Fitting a minibinder to a dehydrogenase domain

An alanine sits exposed near the end of a short helix in our target, the D-isomer specific 2-hydroxyacid dehydrogenase catalytic domain-containing protein from Weeksellaceae. With a neighboring helix and the loops that follow, it forms the site for an 84-residue minibinder. Nobody has measured binding here: every structure and outcome is computed.

The target sequence: MKVLLLDKNHPLITEQLSAKGWVLEEDYQSSYDQVLEKIHLYDGMIIRSRIPIDKNFLQYAKNLKFIARVGAGMENIDTTTARALGIALINSPEGKPRCP

The starting binder: SREREREYGRRVERLFDRLLRIAPSGGQRRRLRKLRRDFRRAYRRGDMEAFYEAFAAFEFTSPEQRRIQKEIGNVALDLEEAFQ

Modelled complex:
Amino acid sequence: MKVLLLDKNHPLITEQLSAKGWVLEEDYQSSYDQVLEKIHLYDGMIIRSRIPIDKNFLQYAKNLKFIARVGAGMENIDTTTARALGIALINSPEGKPRCP
Amino acid sequence: SREREREYGRRVERLFDRLLRIAPSGGQRRRLRKLRRDFRRAYRRGDMEAFYEAFAAFEFTSPEQRRIQKEIGNVALDLEEAFQ
Repeated sequence: MKVLLLDKNHPLITEQLSAKGWVLEEDYQSSYDQVLEKIHLYDGMIIRSRIPIDKNFLQYAKNLKFIARVGAGMENIDTTTARALGIALINSPEGKPRCP
Repeated sequence: SREREREYGRRVERLFDRLLRIAPSGGQRRRLRKLRRDFRRAYRRGDMEAFYEAFAAFEFTSPEQRRIQKEIGNVALDLEEAFQ
């Protein structure tokens, strides 16, 4: 799996996912539009609230299988659209994220 | 409107027929038939949330199936809007 990390997280997240043999790419600086251009390359995404995951964003995420949101709630995600497009949604409290 | 609602419902049914025709195994066909029943229940109730949850959790195995999955999702969103 190739996974995009859009927000800084606890280092434990990166260590745990790398131990599963997943390819992780960190991108804490790119704008919404820059992320749109590459999101089709990824199978998963780990986010907090930096980037709005709206209906338009989700149309570009052609290969995305899951979104793991770290922190409280999912206010920045159009959860109805994400689920309708076959994207699993995982909400994980700070410090101990759970990924598929 | 009810006419658009029925049209979108028929489109989703045809897309499920395509998924079933290209399913790689009898096991996946059985799981797809259950997913289709979940859709029909959601359609009758006018509430798609449980279907979307099951749909997102379903493991589609080929690029062709994933393309059809995305199309079903977009039609289902249009259908849900037509409930309004």

That alanine is the target's A84. From the binder's third helix, Y52 and F55 lean against it, A56 meets the target's R83 and G86, and E49 hydrogen-bonds to its T80. From the fourth helix, L77 covers the target's T81 and A84, while K70 and N74 hydrogen-bond to its L85 backbone and Q59, respectively. Each mutant is made from the working design, the best binder so far, and compared with it.

We begin with A56E, which is predicted to bind worse than the working design. The alanine rests against the target's R83 and G86, and with glutamate the model cannot place the binder reliably. An acid near an arginine looks attractive, but there may be too little room for it.

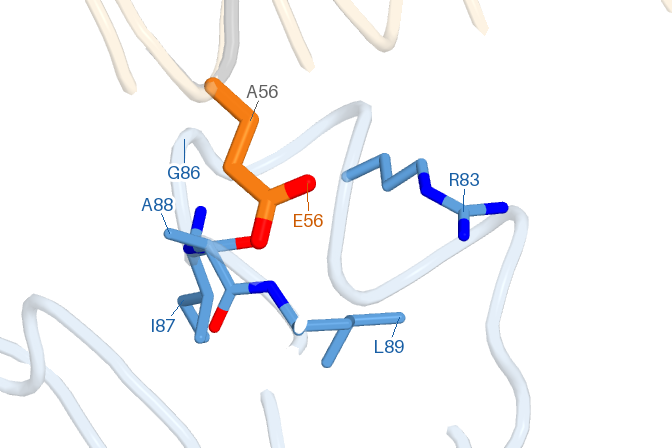
A56E laid onto the earlier pose near the target's R83 and G86, with the old side chain gray, the new one orange and target residues blue. Only one of the repeated predictions is pictured each time, with dashes for its possible hydrogen bonds; the description keeps to bonds found in a majority of the models.

Between the working design and L77F, the better predicted binder is the working design. Leucine lies against the target's T81 and A84, whereas the mutant has no dependable docking. Both side chains are hydrophobic, so the size and rigidity of the ring are the likelier problem.

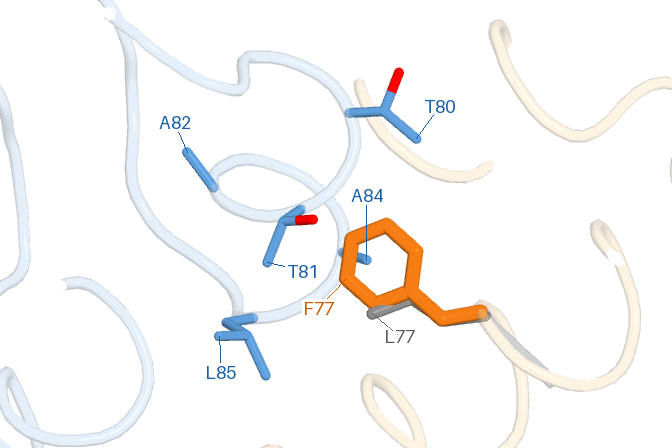
L77F laid onto the earlier pose, beside the target's T81, A84 and L85.

Modeling suggests that with K70R the binder gains a great deal of affinity. Lysine bonded to the target's L85 backbone. Arginine instead hydrogen-bonds to the backbone of the target's L58, Q59 and A61 and lies along its K62, while the binder's R66 takes over at L85. Arginine's broad tip can serve several carbonyls at once, which probably suits this helix end. K70R joins the working design.

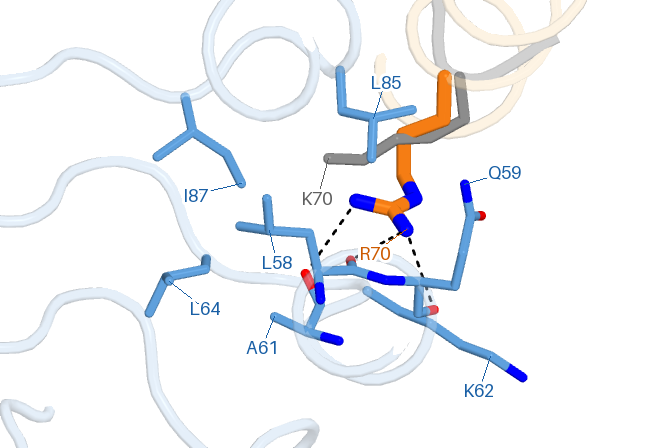
K70R with the target's L58, Q59, A61, K62 and L85.

Next come Y52L and N74H together, and the prediction has this mutant binding better. Tyrosine covered the target's T80, R83 and A84, while leucine only grazes T80 and A84. Histidine trades asparagine's hydrogen bond to the target's Q59 for a broader fit against Q59, K62 and L85.

The whole binder shifts, too. Its A56 leaves the target's G86 for T80 and A84, its Q69 bonds to the target's R83 backbone, and its R66 loses its backbone bonds. Neither replacement can be credited alone, and both are carried forward.

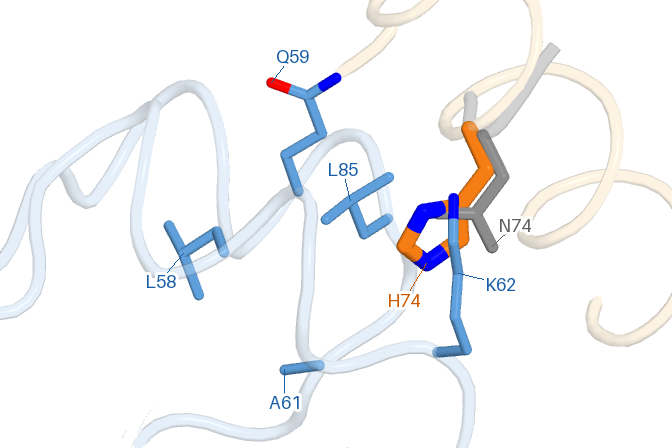
N74H near the target's Q59, K62 and L85, with the old binder laid onto the new pose.

Set F55Q with A56P against the working design, and the working design is by far the better predicted binder. The phenylalanine touched the target's A84, and the alanine nestled among T80, R83 and A84. The mutant finds no convincing placement. Proline tends to disrupt helices, which makes it a suspect, though this pair cannot separate the two effects.

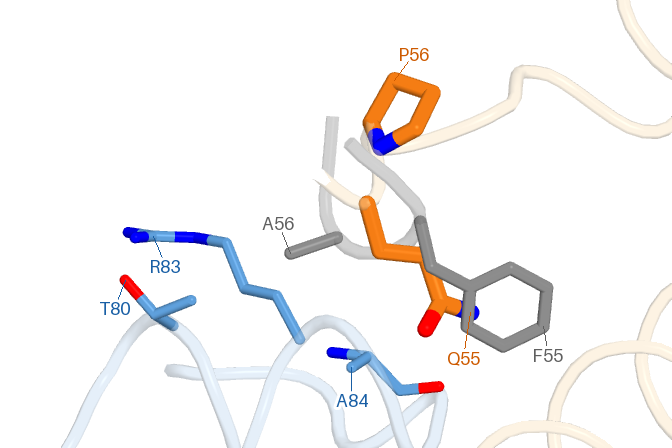
F55Q and A56P laid onto the earlier pose, by the target's T80, R83 and A84.

With R70E, the modeled binder loses affinity. Since the shift, the arginine has only brushed the target's K62, L64, K65, L85 and G86. Glutamate forms a salt bridge with K65, but exposed salt bridges are often worth little, and an acid cannot donate hydrogen bonds to the nearby backbone carbonyls.

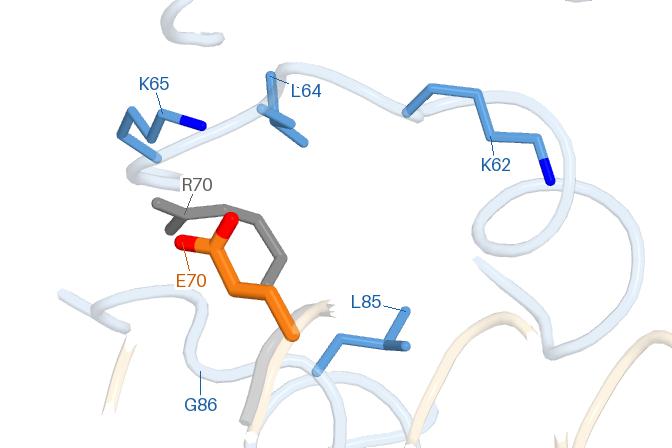
R70E among the target's K62, L64, K65 and L85.

A56V is predicted to bind far worse than the working design. Alanine fits against the target's T80, R83 and A84, but with valine the docking becomes uncertain. Valine is only modestly larger and carries no charge, which suggests a very tight space. Its branching is also less comfortable in a helix.

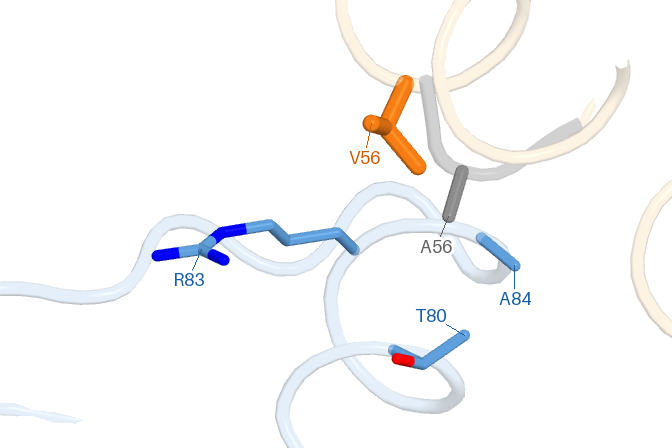
A56V facing the target's T80, R83 and A84.

Between the working design and F55Q alone, the prediction favors the mutant. Glutamine keeps phenylalanine's contact with the target's A84 and adds a hydrogen bond to that residue's backbone, while the binder's L52 settles against A84 too. An amide seems to suit a spot where a small side chain leaves backbone exposed. F55Q is kept, and A56P now looks responsible for the earlier pair's loss.

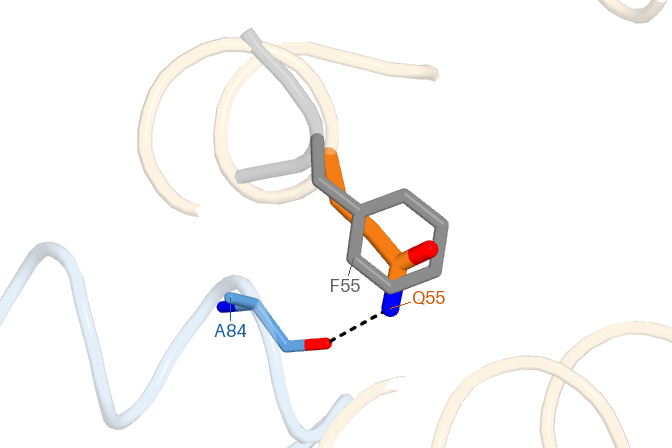
F55Q beside the target's A84.

Modeling suggests that G73M costs the binder much of its affinity. The glycine, in the fourth helix, just skims the target's A84 and L85, and with methionine no trustworthy complex emerges. What looks like a gap to fill may be the clearance that lets the helices approach each other.

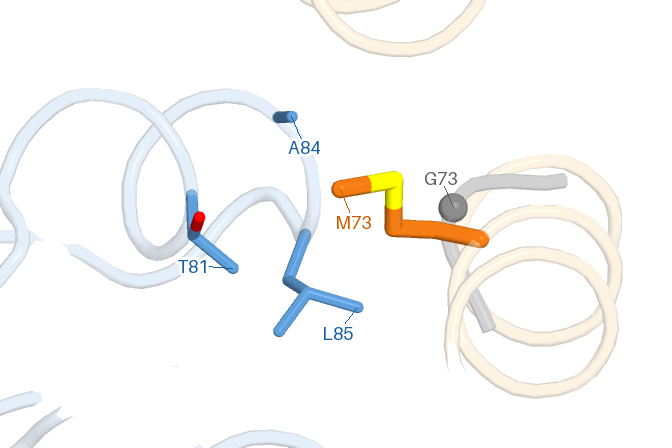
G73M with the target's T81, A84 and L85.

According to the prediction, R70I binds far worse than the working design. Arginine's light contacts with the target's K62, L64, K65 and L85 give way to faint ones with L85 and G86, and the binder's Q69 loses touch with G86. Such small changes hardly explain so large a drop, though isoleucine, like glutamate, has no donor to offer the loops.

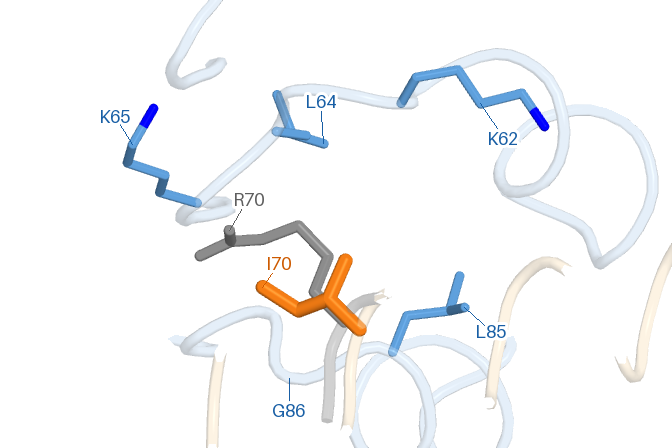
R70I near the target's K62, L64, K65, L85 and G86.

Compare Q55F plus D78S with the working design, and neither is the better predicted binder. Phenylalanine still touches the target's A84 but gives up the backbone bond. Serine exchanges aspartate's salt bridge with the target's K62 for a hydrogen bond to its Q59. The binder's H74 also gains bonds to Q59, while its E81 loses one. Gains and losses may cancel, and the working design stays unchanged.

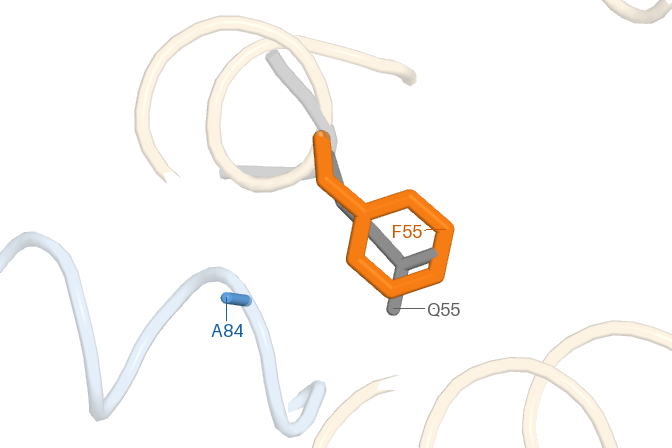
Q55F next to the target's A84.

With Q69M, modeled affinity falls sharply. Glutamine hydrogen-bonds to the backbone of the target's R83 and A84 and touches G86, whereas methionine holds no lasting contact. The binder's R70 picks up a bond to the target's L85 backbone, apparently too little to compensate. The two side chains are similar in size, so the amide is probably what matters.

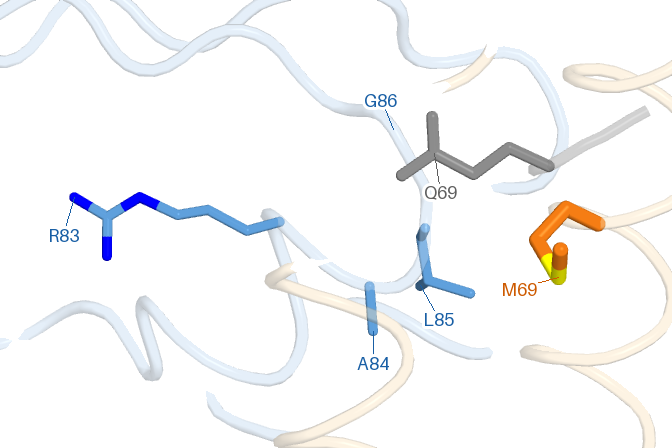
Q69M by the target's R83, A84, L85 and G86.

The mutant carrying A56F and E80D is predicted to bind far worse. The alanine sat against the target's T80, R83 and A84, and the glutamate formed a salt bridge with the target's K55. Now the model cannot settle on a docking. A ring where even valine fares badly is the obvious suspect, but the shorter acid may contribute.

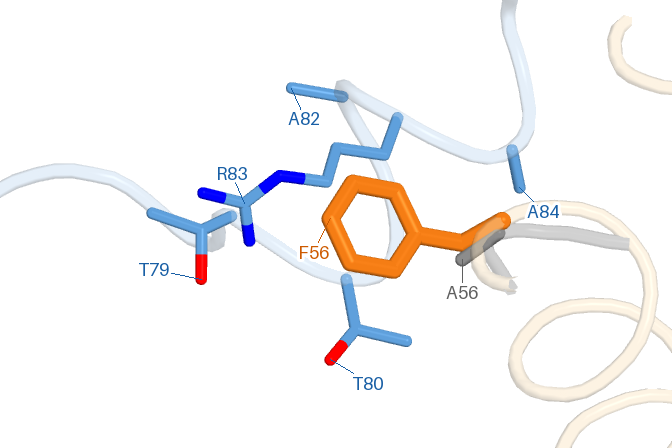
A56F laid onto the earlier pose, near the target's T80, R83 and A84.

Of the working design and Q69A, the working design is the better predicted binder. Alanine loses the bonds to the target's R83 and A84 backbone and keeps only a glancing touch on A84. This again points to the amide. The loss is milder than with methionine, perhaps because alanine leaves no bulk to accommodate.

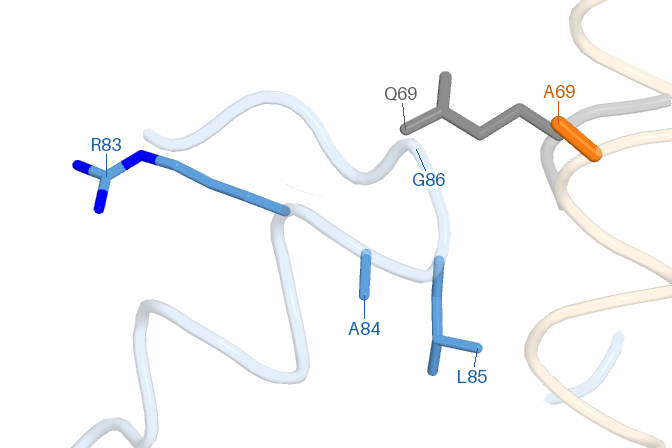
Q69A with the target's R83, A84, L85 and G86.

Modeling suggests that E53D with A56K brings a large loss of affinity. The glutamate lay against the target's T80, with the alanine close by, and the mutant cannot be positioned with any certainty. Lysine would put both bulk and positive charge beside the target's R83, although the aspartate's share of the loss is unknown.

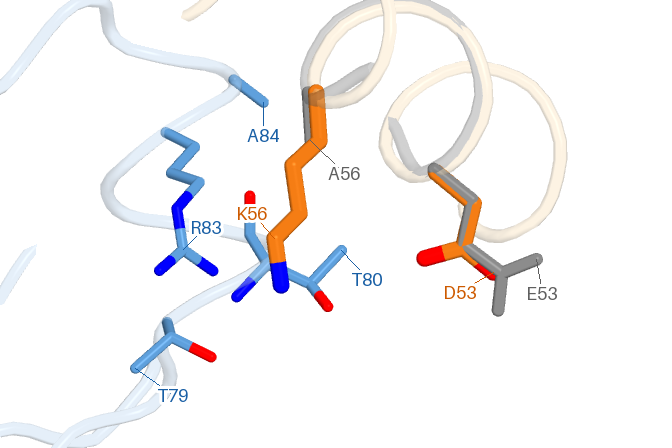
E53D and A56K laid onto the earlier pose, by the target's T80, R83 and A84.

According to the prediction, the mutant with R70K and L77I binds better than the working design. Where arginine made only light contact, lysine hydrogen-bonds to the backbone of the target's L64 and L85 and lies against L85. Isoleucine keeps leucine's contacts with the target's K55, Q59 and L85 but leaves T81. The binder's H74 gains hydrogen bonds to Q59, while its E81 loses one.

Both replacements are kept, and their contributions cannot be separated. Lysine's return suggests that the best donor at binder position 70 depends on how the binder sits.

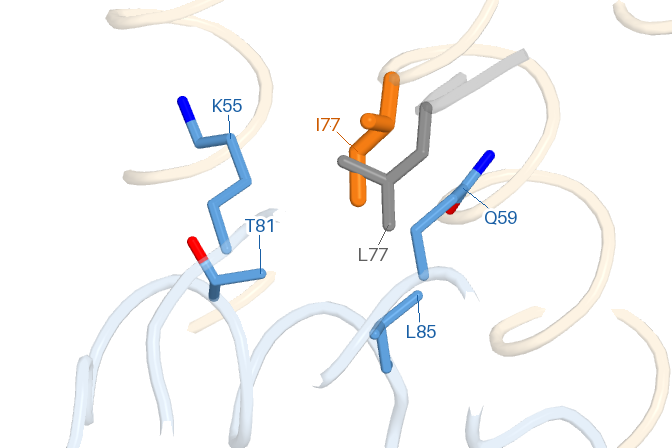
L77I among the target's K55, Q59, T81 and L85.

This design is the best overall, predicted to bind far better than the start and with a confidently modeled interface. Its net replacements are Y52L, F55Q, N74H and L77I.

The final binder: SREREREYGRRVERLFDRLLRIAPSGGQRRRLRKLRRDFRRAYRRGDMEAFLEAQAAFEFTSPEQRRIQKEIGHVAIDLEEAFQ

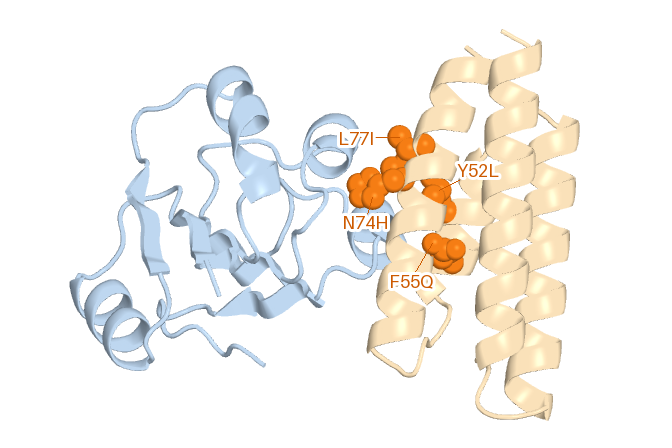
The whole final complex, with the target pale blue, the binder pale orange and side chains that differ from the start as orange spheres.

So what does this target want? The predictions favor hydrogen-bond donors aimed at its exposed backbone. The binder's Q55 serves the target's A84, its Q69 serves R83 and A84, and its K70 serves L64 and L85. Glutamine is preferred over the nonpolar alternatives at binder positions 55 and 69. Position 70 favors a long, basic side chain over an acidic or branched hydrophobic one.

They also favor small residues where the helices meet. Every mutant that replaces the binder's A56 fares worse, as does methionine in place of its G73. Medium-sized aliphatic side chains fit around these, with the binder's L52 on the target's A84 and its I77 against the target's K55, Q59 and L85. The binder's H74 and D78 engage the target's Q59, its E53 rests on T80, and its E80 pairs with K55, though none of these is tested alone. The changes to avoid, by these predictions, are added bulk at binder positions 56 and 73, a phenylalanine at 77, and the loss of donors at 69 and 70.